# Nanobody mutations at a modelled interface with MLP-like protein 328

The starting design is a 119-residue nanobody (VHH) with no reliably predicted position on its target, MLP-like protein 328 from Arabidopsis thaliana. Structures and binding changes alike are computed rather than measured, reflecting how a structure prediction model rates each variant's interface.

Target sequence: MATSGTYVTEVPLKGSAEKHYKRWRSENHLFPDAIGHHIQGVTIHDGEWDSHGAIKIWNYTCDGKPEVFKERREIDDENMAVTFRGLEGHVMEQLKVYDVIFQFIQKSPDDIICKITMIWEKQNDDMPEPSNYMKFVKSLAADMDDHVLKA

Starting design: QWQLVESGGGLVQAGGSLRLSCTASGFTVSEYNSGWYRQTAGNEREWVAFIINGDETNYADSVKGRFTISRDNAKNTVYLQMNSLKPEDTAVYYCATIYFEGREYGTYWGQGTPVTVSS

Here is the predicted structure of the unmutated complex.
Amino acid sequence: MATSGTYVTEVPLKGSAEKHYKRWRSENHLFPDAIGHHIQGVTIHDGEWDSHGAIKIWNYTCDGKPEVFKERREIDDENMAVTFRGLEGHVMEQLKVYDVIFQFIQKSPDDIICKITMIWEKQNDDMPEPSNYMKFVKSLAADMDDHVLKA
Amino acid sequence: QWQLVESGGGLVQAGGSLRLSCTASGFTVSEYNSGWYRQTAGNEREWVAFIINGDETNYADSVKGRFTISRDNAKNTVYLQMNSLKPEDTAVYYCATIYFEGREYGTYWGQGTPVTVSS
């Protein structure tokens, strides 16, 4: 049973990688309106909505449970990737490392993928692997697709 | 000690209105994010509405345009105004406050207030 690892998955999306990237990079304030059954709120703890190194707090519901997550983001515009580095939150009771990278890759004029990389380490051997959190972040990307297309 | 106490639930006919209240004690509710959830038998709680520290509000699609969450800071109370009620709104409604200070975080729940919408 692994105590640390990396999950990688790809979510097929439609439209523009740049528009999807902008949503995740800079427009997190739109998440509650777009996918409110997953994300109930996002607030700035430090910095601005579009700042590299900004710290944001996410209020979300995973498996019927409301949770809080505080992250510092790293922005990589050259690769259209944003990294959420886990600082505090319910997930950090299970994991001492929880970093999630969302990268948006244009495959054709109307087809993109969101490559999700989750780097994790358990707090201790008794904790479960974070497959439920990978399932959750995949659903965020998939459900956001319709709302970016409509924008 | 922190407490949340819901009130205002009951039996109402379809198309009617109810106003739920959630009164906080032991803390200042406006310093935290609060929301309403509801639960039917055999199902997990589902999110209904949320109000953040800065008064921004958001709603589940099933209730948008019918429900309004608000806060009265002088009374330390969060409200859910429910209009145009439908039988599918029948549930036990729970108030929740989510705190996040330093490394201490969690969710405080009220006891729940049942709402029944008859056809």
């Amino acid at each position: 049973m692994a105590t640390s690892g990396t999950y990688v998955t790809e979510v097929p999306l439609k439209g523009s990688a740049e528009k999807h990237y902008k949503r995740w990079r800079s427009e997190n304030h739109l998440f509650p309106d777009a996918i409110g059954h997953h994300i109930q709120g996002v607030t700035i703890h430090d910095g601005e909505w579009d700042s590299h190194g900004a710290i944001k707090i996410w209020n979300y519901t995973c498996d019927g449970k409301p949770e809080v997550f505080k992250e510092r983001r790293e922005i990589d515009d050259e690769n259209m990737a944003v990294t959420f580095r886990g600082l505090e939150g319910h997930v950090m009771e299970q994991l001492k490392v929880y970093d999630v990278i969302f990268q948006f890759i244009q495959k054709s004029p109307d087809d993109i993928i969101c490559k999700i990389t989750m780097i994790w380490e358990k707090q201790n051997d008794d904790m479960p692997e974070p497959s439920n959190y990978m399932k959750f972040v995949k659903s965020l990307a998939a459900d956001m697709d319709d709302h970016v297309l409509k924008a | 000690q922190w407490q949340l106490v819901e009130s205002g639930g009951g039996l109402v006919q379809a198309g009617g209105s109810l106003r739920l209240s959630c009164t906080a004690s032991g803390f200042t509710v406006s310093e935290y994010n609060s929301g309403w959830y509801r639960q039917t038998a055999g199902n997990e709680r589902e999110w209904v509405a949320f109000i953040i520290n800065g008064d921004e509000t958001n709603y589940a699609d099933s209730v948008k345009g019918r429900f309004t969450i608000s806060r009265d800071n002088a009374k330390n109370t969060v409200y859910l105004q429910m209009n145009s009620l439908k039988p599918e709104d029948t549930a036990v409604y729970y108030c929740a406050t989510i705190y996040f200070e330093g490394r201490e975080y969690g969710t405080y729940w009220g006891q729940g207030t049942p709402v029944t919408v008859s056809s």

Numbering is sequential along each chain and follows no antibody scheme. Target residues are labelled as such; all others belong to the binder. Each round mutates the incumbent, the best design so far, and its mutations carry forward only if the variant replaces that design.

## Round 1

Glu56 to Leu in CDR2 and Ile98 to Leu in CDR3 alter residues with no dependable contacts. Predicted binding is equally poor, so the starting design stays. The variant also lacks a reliable pose, leaving no contacts to interpret.

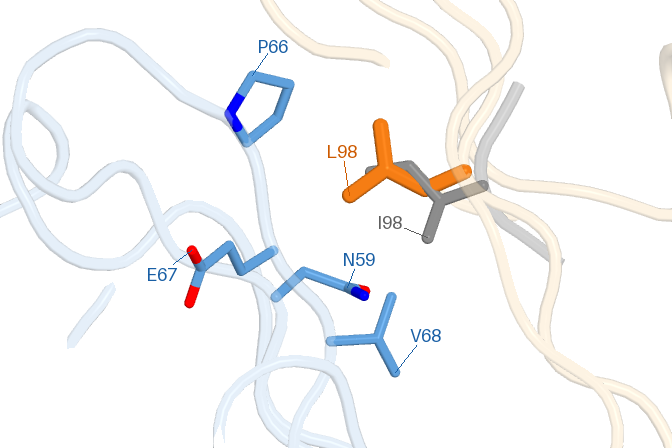
Ile98 to Leu, with the old side chain gray, the new one orange, and target Asn59, Pro66, Glu67 and Val68 blue. Each close-up shows one of several predicted models, with close polar atoms joined by dashes; the text follows the consensus of the predictions, so the two can differ.

## Round 2

Asn58 to Arg in CDR2 accompanies Gly102 to Pro in CDR3; neither original residue has an assignable partner. The variant is predicted to bind far more tightly and becomes the incumbent.

A defined pose emerges, with Arg58 against target Pro32 and Pro102 grazing target Glu88. Arginine's length may help it reach the target helix, while proline may stiffen CDR3, but their contributions cannot be separated.

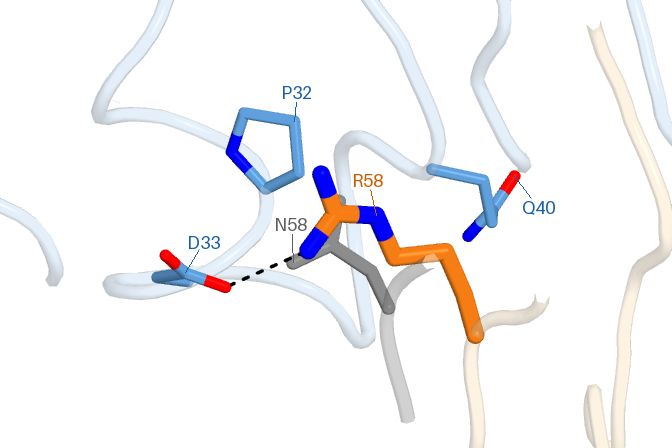
Asn58 to Arg, with target Pro32, Asp33 and Gln40.

## Round 3

The mutations are Thr57 to Ile in CDR2 and Thr107 to Val in CDR3. Thr57 has no persistent contact, whereas Thr107 rests on target Pro66 and hydrogen-bonds to its backbone. Predicted affinity is probably lower, and the incumbent stays.

Ile57 also lacks a steady partner. Val107 keeps the packing but has no hydroxyl for the hydrogen bond. The pose shifts too, which obscures the cause.

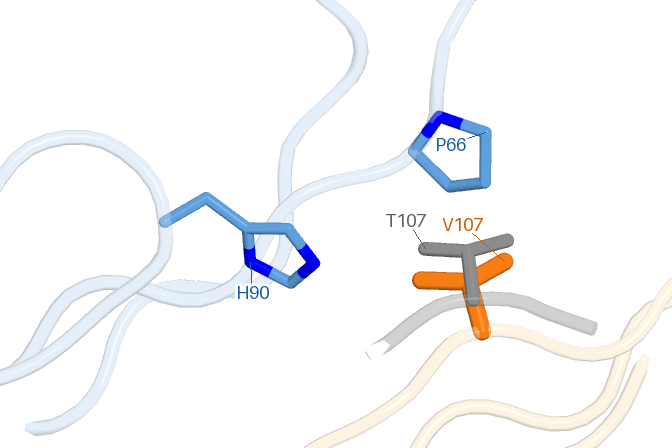
Thr107 to Val, with target Pro66 and His90.

## Round 4

Ile98 to Thr is paired with Tyr99 to Phe. Ile98 lies against target Pro66 and Val68, while Tyr99 has no consistent partner. This variant is predicted to bind more weakly.

Thr98 retains only target Val68, and Phe99 brushes target His90. Among other changes, Glu101 forms a salt bridge with target Lys70 but approaches the like-charged target Glu88. A smaller, polar residue at 98 plausibly covers the hydrophobic patch less well.

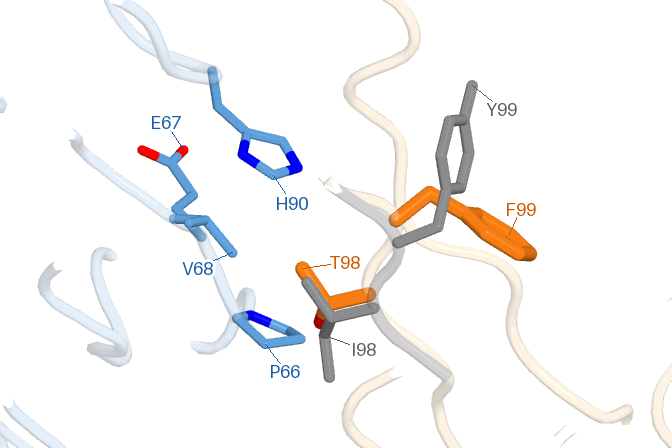
Ile98 to Thr and Tyr99 to Phe, with target Pro66, Glu67, Val68 and His90.

## Round 5

Ile98 to Thr now comes with Pro102 to Gly. Ile98 contacts target Pro66 and Val68, and Pro102 lightly meets target Glu88. Predicted affinity is much lower, and no reliable pose remains. The drop exceeds that of round 4, suggesting that proline matters, perhaps by restraining the loop.

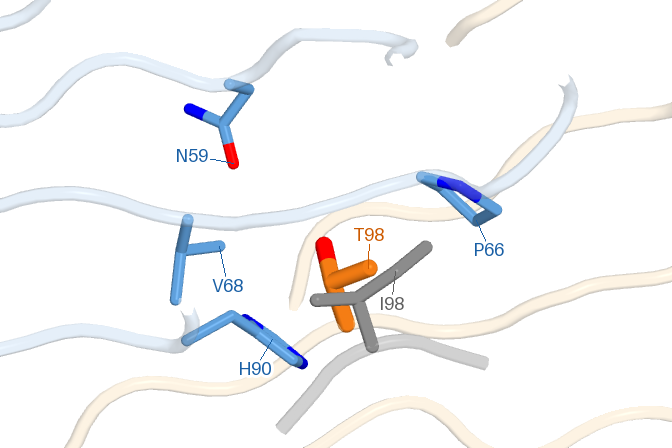
Ile98 to Thr, with target Asn59, Pro66, Val68 and His90.

## Round 6

This round combines Arg58 to Tyr and Phe100 to Trp. Arg58 sits against target Pro32, and Phe100 against target Ile57, Val68, Lys70 and Glu88. The pair is predicted to weaken binding greatly, and placement becomes uncertain. Tryptophan may be too bulky for this site, or tyrosine a poor substitute for flexible, charged arginine.

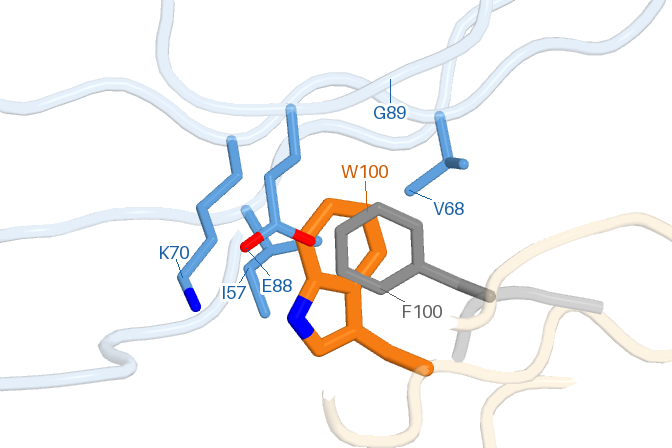
Phe100 to Trp, with target Ile57, Val68, Lys70, Glu88 and Gly89.

## Round 7

Thr57 to Ile is combined with Gly106 to Ala. Thr57 has no stable contact, and Gly106 only skims target His90. Predicted affinity is much higher, and both mutations enter the incumbent.

The Ala106 backbone hydrogen-bonds to target His90, while Ile57 still lacks a partner. Phe50 gains packing with target Pro66, Ile52 meets target Asn59, and Arg58 bonds to the backbone of target Gln40, although Ile98 and Phe100 each shed a contact. Alanine may hold the backbone in a shape suited to bonding; an indirect contribution from Ile57 remains possible.

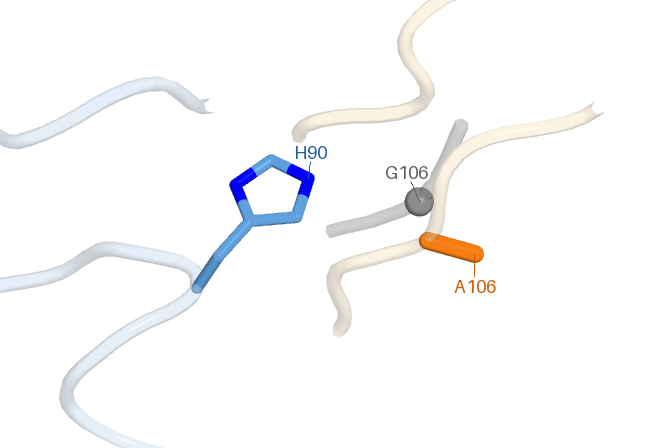
Gly106 to Ala, with target His90.

## Round 8

Arg58 to Leu accompanies Tyr99 to Leu. Arg58 contacts target Pro32 and Gln40, bonds to the latter's backbone and forms a salt bridge with target Asp33; Tyr99 grazes target His90. The variant is predicted to bind far more weakly and has no trustworthy pose. Leucine cannot supply arginine's polar interactions, a likely cost, though losing the ring at 99 may also matter.

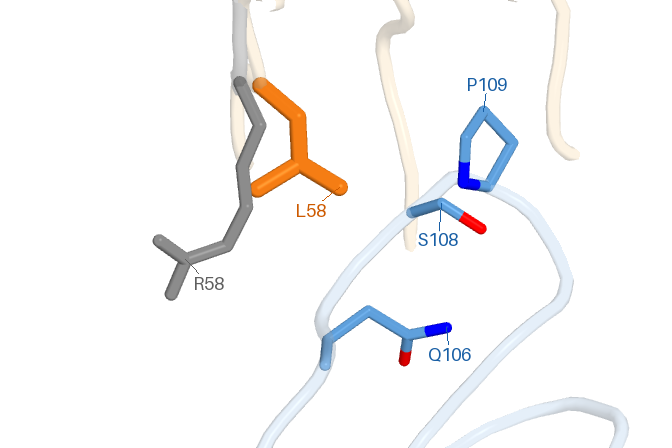
Arg58 to Leu, with the old binder superimposed on the new pose and target Gln106, Ser108 and Pro109 drawn.

## Round 9

The mutations are Asn53 to Ser and Thr107 to Ser. Asn53 rests on target Thr43, while Thr107 both packs and hydrogen-bonds with target Pro66. Predicted affinity falls sharply.

Ser53 has no steady contact, and Ser107 keeps only the hydrogen bond. The contacts that Phe50, Ile52 and Arg58 gained in round 7 disappear. Both replacements are smaller, so lost packing may loosen the wider interface.

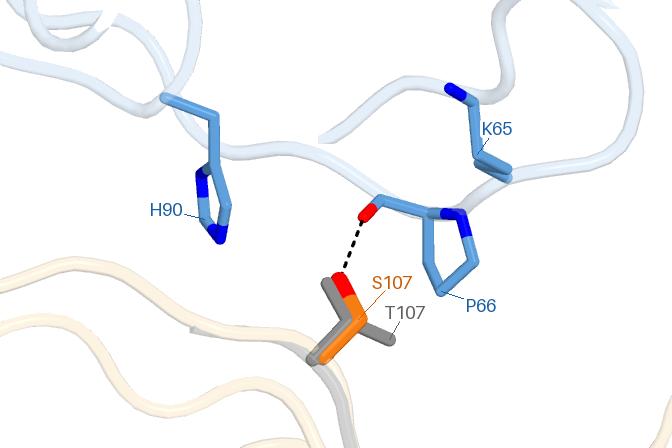
Thr107 to Ser, with target Lys65, Pro66 and His90.

## Round 10

Asn53 to Ser is next paired with Phe100 to His. Asn53 touches target Thr43, and Phe100 covers target Val68, Glu88 and Gly89. Weaker binding is predicted.

Ser53 loses its contact, His100 scarcely reaches target Val68, and the Arg103 backbone releases target Glu88. Histidine's smaller, more polar ring probably suits this strand surface less well, although Ser53 may share the cost.

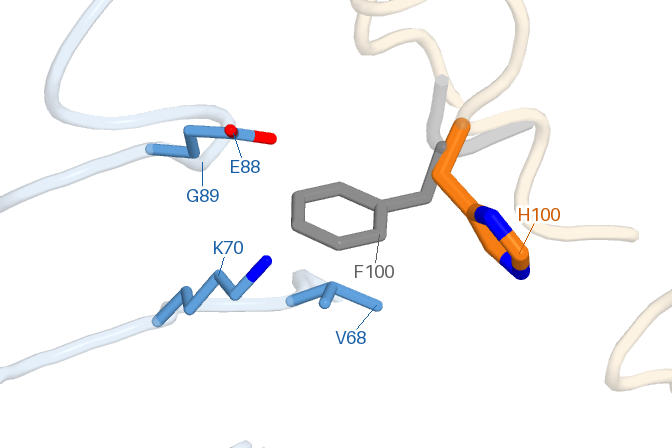
Phe100 to His, with target Val68, Lys70, Glu88 and Gly89.

## Round 11

Asn53 to Thr and Ile98 to Gln replace residues that contact target Thr43 and Pro66, respectively. Predicted affinity is far lower, and the binder cannot be placed reliably. A polar residue at 98 may again be mismatched with the nonpolar proline ring, but its effect is not isolated.

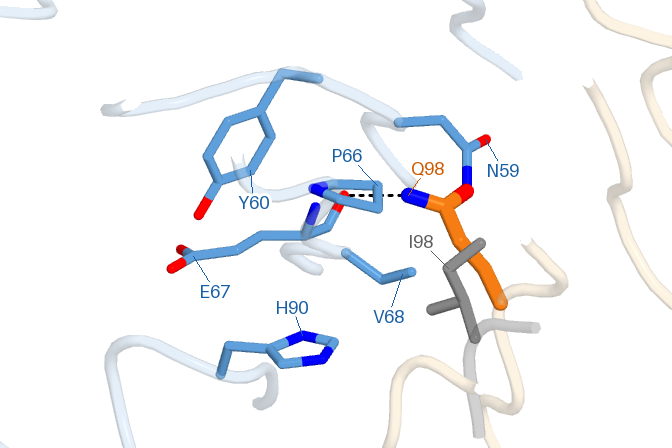
Ile98 to Gln, with target Asn59, Tyr60, Pro66, Glu67, Val68 and His90.

## Round 12

Glu101 to Lys and Pro102 to Arg change two residues in marginal contact with target Glu88. The variant is predicted to bind more weakly.

Neither new side chain finds a steady partner, despite the nearby acid, and the Arg103 backbone loses its bond to target Glu88. Removing proline may relax the loop without a compensating salt bridge.

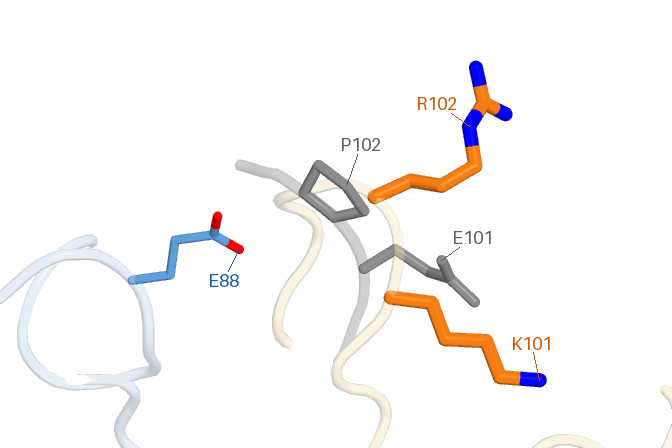
Glu101 to Lys and Pro102 to Arg, with target Glu88.

## Round 13

Arg103 to Pro accompanies Thr107 to Val. The Arg103 backbone bonds to target Glu88, and Thr107 packs against target Pro66 while bonding to its backbone. This design is predicted to bind more tightly and becomes the incumbent.

Both hydrogen bonds go, and Pro103 has no lasting contact, but Val107 lies against target Lys65 and Pro66. Pro102 settles onto target Glu88, and Tyr105 moves its hydrogen bond from that residue to the backbone of target Gly89. Consecutive prolines may preorganize CDR3 while valine extends the packing. Given round 3, valine's value may depend on its context.

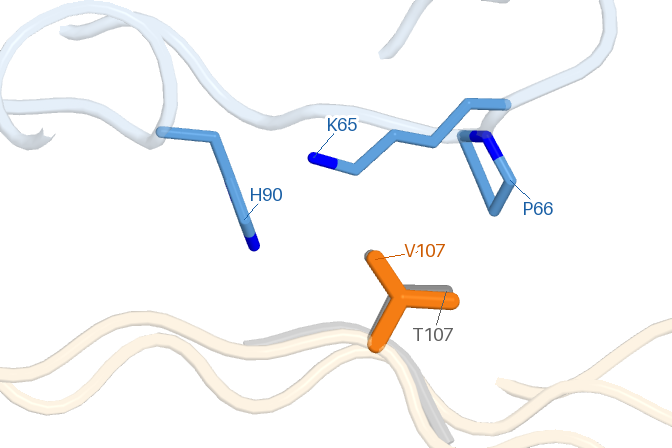
Thr107 to Val, with target Lys65, Pro66 and His90.

## Round 14

Asn53 to Ser and Phe100 to His are applied to the new incumbent. Here Asn53 only brushes target Thr43 and Asn59, while Phe100 rests on target Val68 and Glu88. Much weaker binding is predicted.

Ser53 has no regular partner, His100 retains only target Val68, and Arg45 leaves target Gly64. As in round 10, reduced coverage by the ring is a plausible cause.

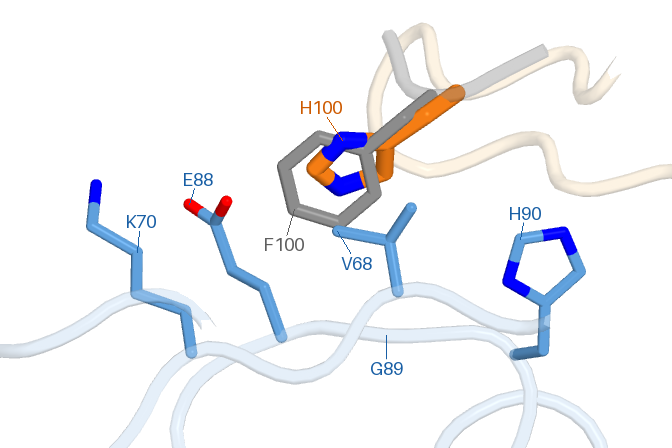
Phe100 to His, with target Val68, Lys70, Glu88, Gly89 and His90.

## Round 15

Arg58 to Asn and Pro102 to Gly restore two starting residues. Arg58 engages target Pro32, Asp33 and Gln40, and Pro102 lies against target Glu88. Predicted affinity drops steeply.

Asn58 keeps only the bond to the backbone of target Gln40, and Gly102 hardly meets target Glu88. Binder Lys64 takes over the salt bridge with target Asp33, but Arg45, Trp47 and Phe50 each lose a contact. The substitute charge pair apparently cannot offset the combined loss of arginine's reach and proline's rigidity.

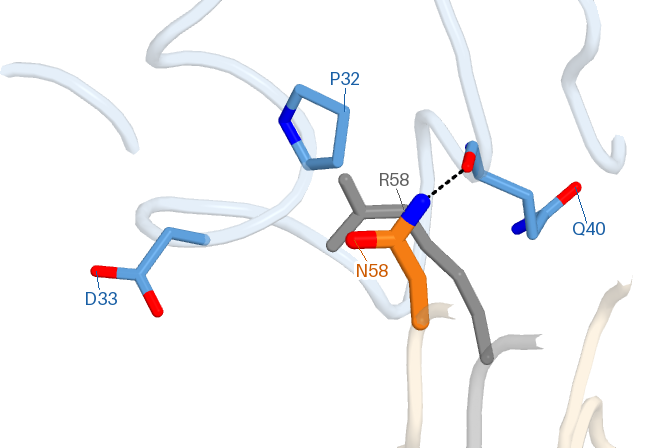
Arg58 to Asn, with target Pro32, Asp33 and Gln40.

## Round 16

Pro102 to His is combined with Tyr105 to Lys. Pro102 contacts target Glu88; Tyr105 spans target Glu88, Gly89, His90 and Glu93 and bonds to the glycine's backbone. The variant is predicted to bind far more weakly, with no dependable pose. Although this patch is acidic, lysine probably cannot replace tyrosine's broad ring, and the loop may also lose rigidity.

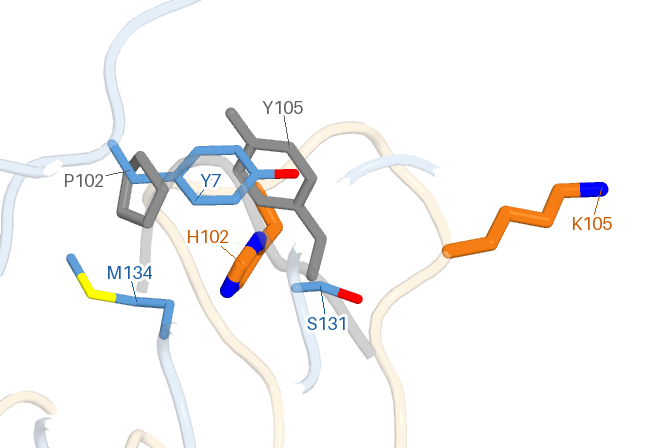
Tyr105 to Lys and Pro102 to His, with the old binder superimposed on the new pose and target Tyr7, Ser131 and Met134 drawn.

## Round 17

Arg58 to Asn is paired with Phe100 to His. Arg58 contacts target Pro32, Asp33 and Gln40, and Phe100 covers target Val68 and Glu88. Predicted affinity is much lower.

Asn58 packs and bonds only with target Gln40, and His100 touches only target Val68. Lys64 again pairs with target Asp33, while Asn33 loses its bond to target Asn59. Reduced contact in both loops probably contributes.

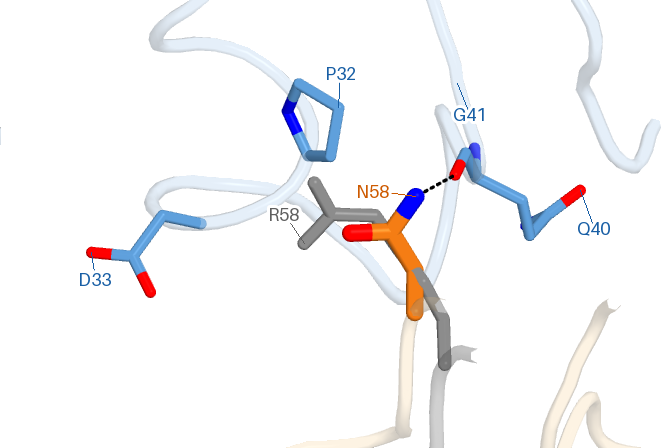
Arg58 to Asn, with target Pro32, Asp33, Gln40 and Gly41.

## Round 18

Asn33 to Lys in CDR1 accompanies Ala106 to Ser. Asn33 hydrogen-bonds to target Asn59, and the Ala106 backbone to target His90. The variant is predicted to bind much more weakly.

Lys33 keeps its hydrogen bond and adds packing, whereas Ser106 loses the backbone bond and merely grazes target His90 and Glu93. Trp47 and Phe50 also lose contacts. Serine may disturb the local backbone, or the longer lysine may displace the neighbouring binder surface.

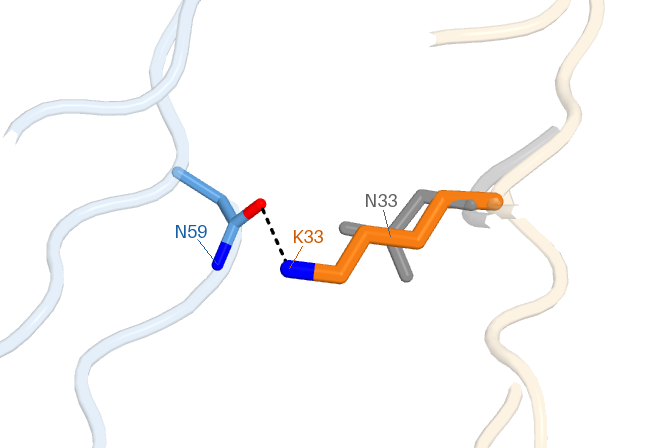
Asn33 to Lys, with target Asn59.

## The final design

The best design is the round 13 variant, which has a confidently modelled interface and is predicted to bind far more tightly than the start. It carries Thr57 to Ile, Asn58 to Arg, Gly102 to Pro, Arg103 to Pro, Gly106 to Ala and Thr107 to Val.

Final sequence: QWQLVESGGGLVQAGGSLRLSCTASGFTVSEYNSGWYRQTAGNEREWVAFIINGDEIRYADSVKGRFTISRDNAKNTVYLQMNSLKPEDTAVYYCATIYFEPPEYAVYWGQGTPVTVSS

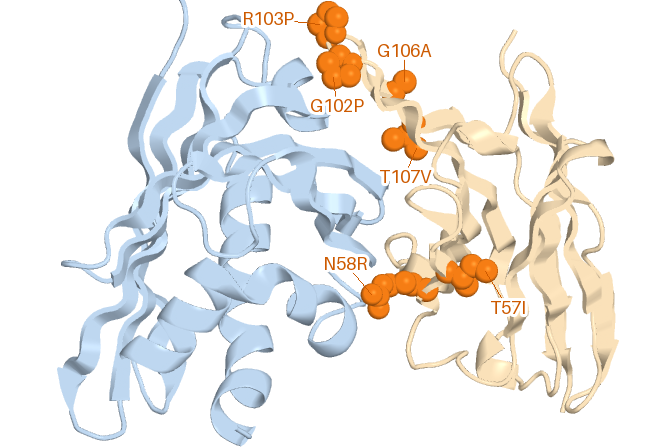
The final complex, with the target pale blue, the binder pale orange and side chains that differ from the start as orange spheres.

## What this target wants from a binder

Because mutations come in pairs, preferences at single positions are inferences. The predictions favor hydrophobic coverage of target Pro66, supplied by Phe50, Ile98 and Val107 together with framework Tyr37 and Trp109. Trp47 extends the interface over target Gly36, His37 and Gln40, and Asn33 bonds to target Asn59. At 58 they favor arginine, whose length and charge link target Pro32, Asp33 and Gln40.

In CDR3, the predictions favor phenylalanine at 100 against target Val68 and Glu88, tyrosine at 105 across target Glu88 to His90 and Glu93, and prolines at 102 and 103 that probably steady the loop. Alanine suits 106, where the backbone, like that of Tyr99, bonds to target His90.

They disfavor variants with polar residues at 98, histidine or tryptophan at 100, serine or threonine at 53, serine at 106 or 107, or replacements for Arg58 and Pro102. Positive charge added at 101, 102 or 105 brings no predicted gain in the pairs tested, suggesting that shape and backbone hydrogen bonds matter more than charge around target Glu88.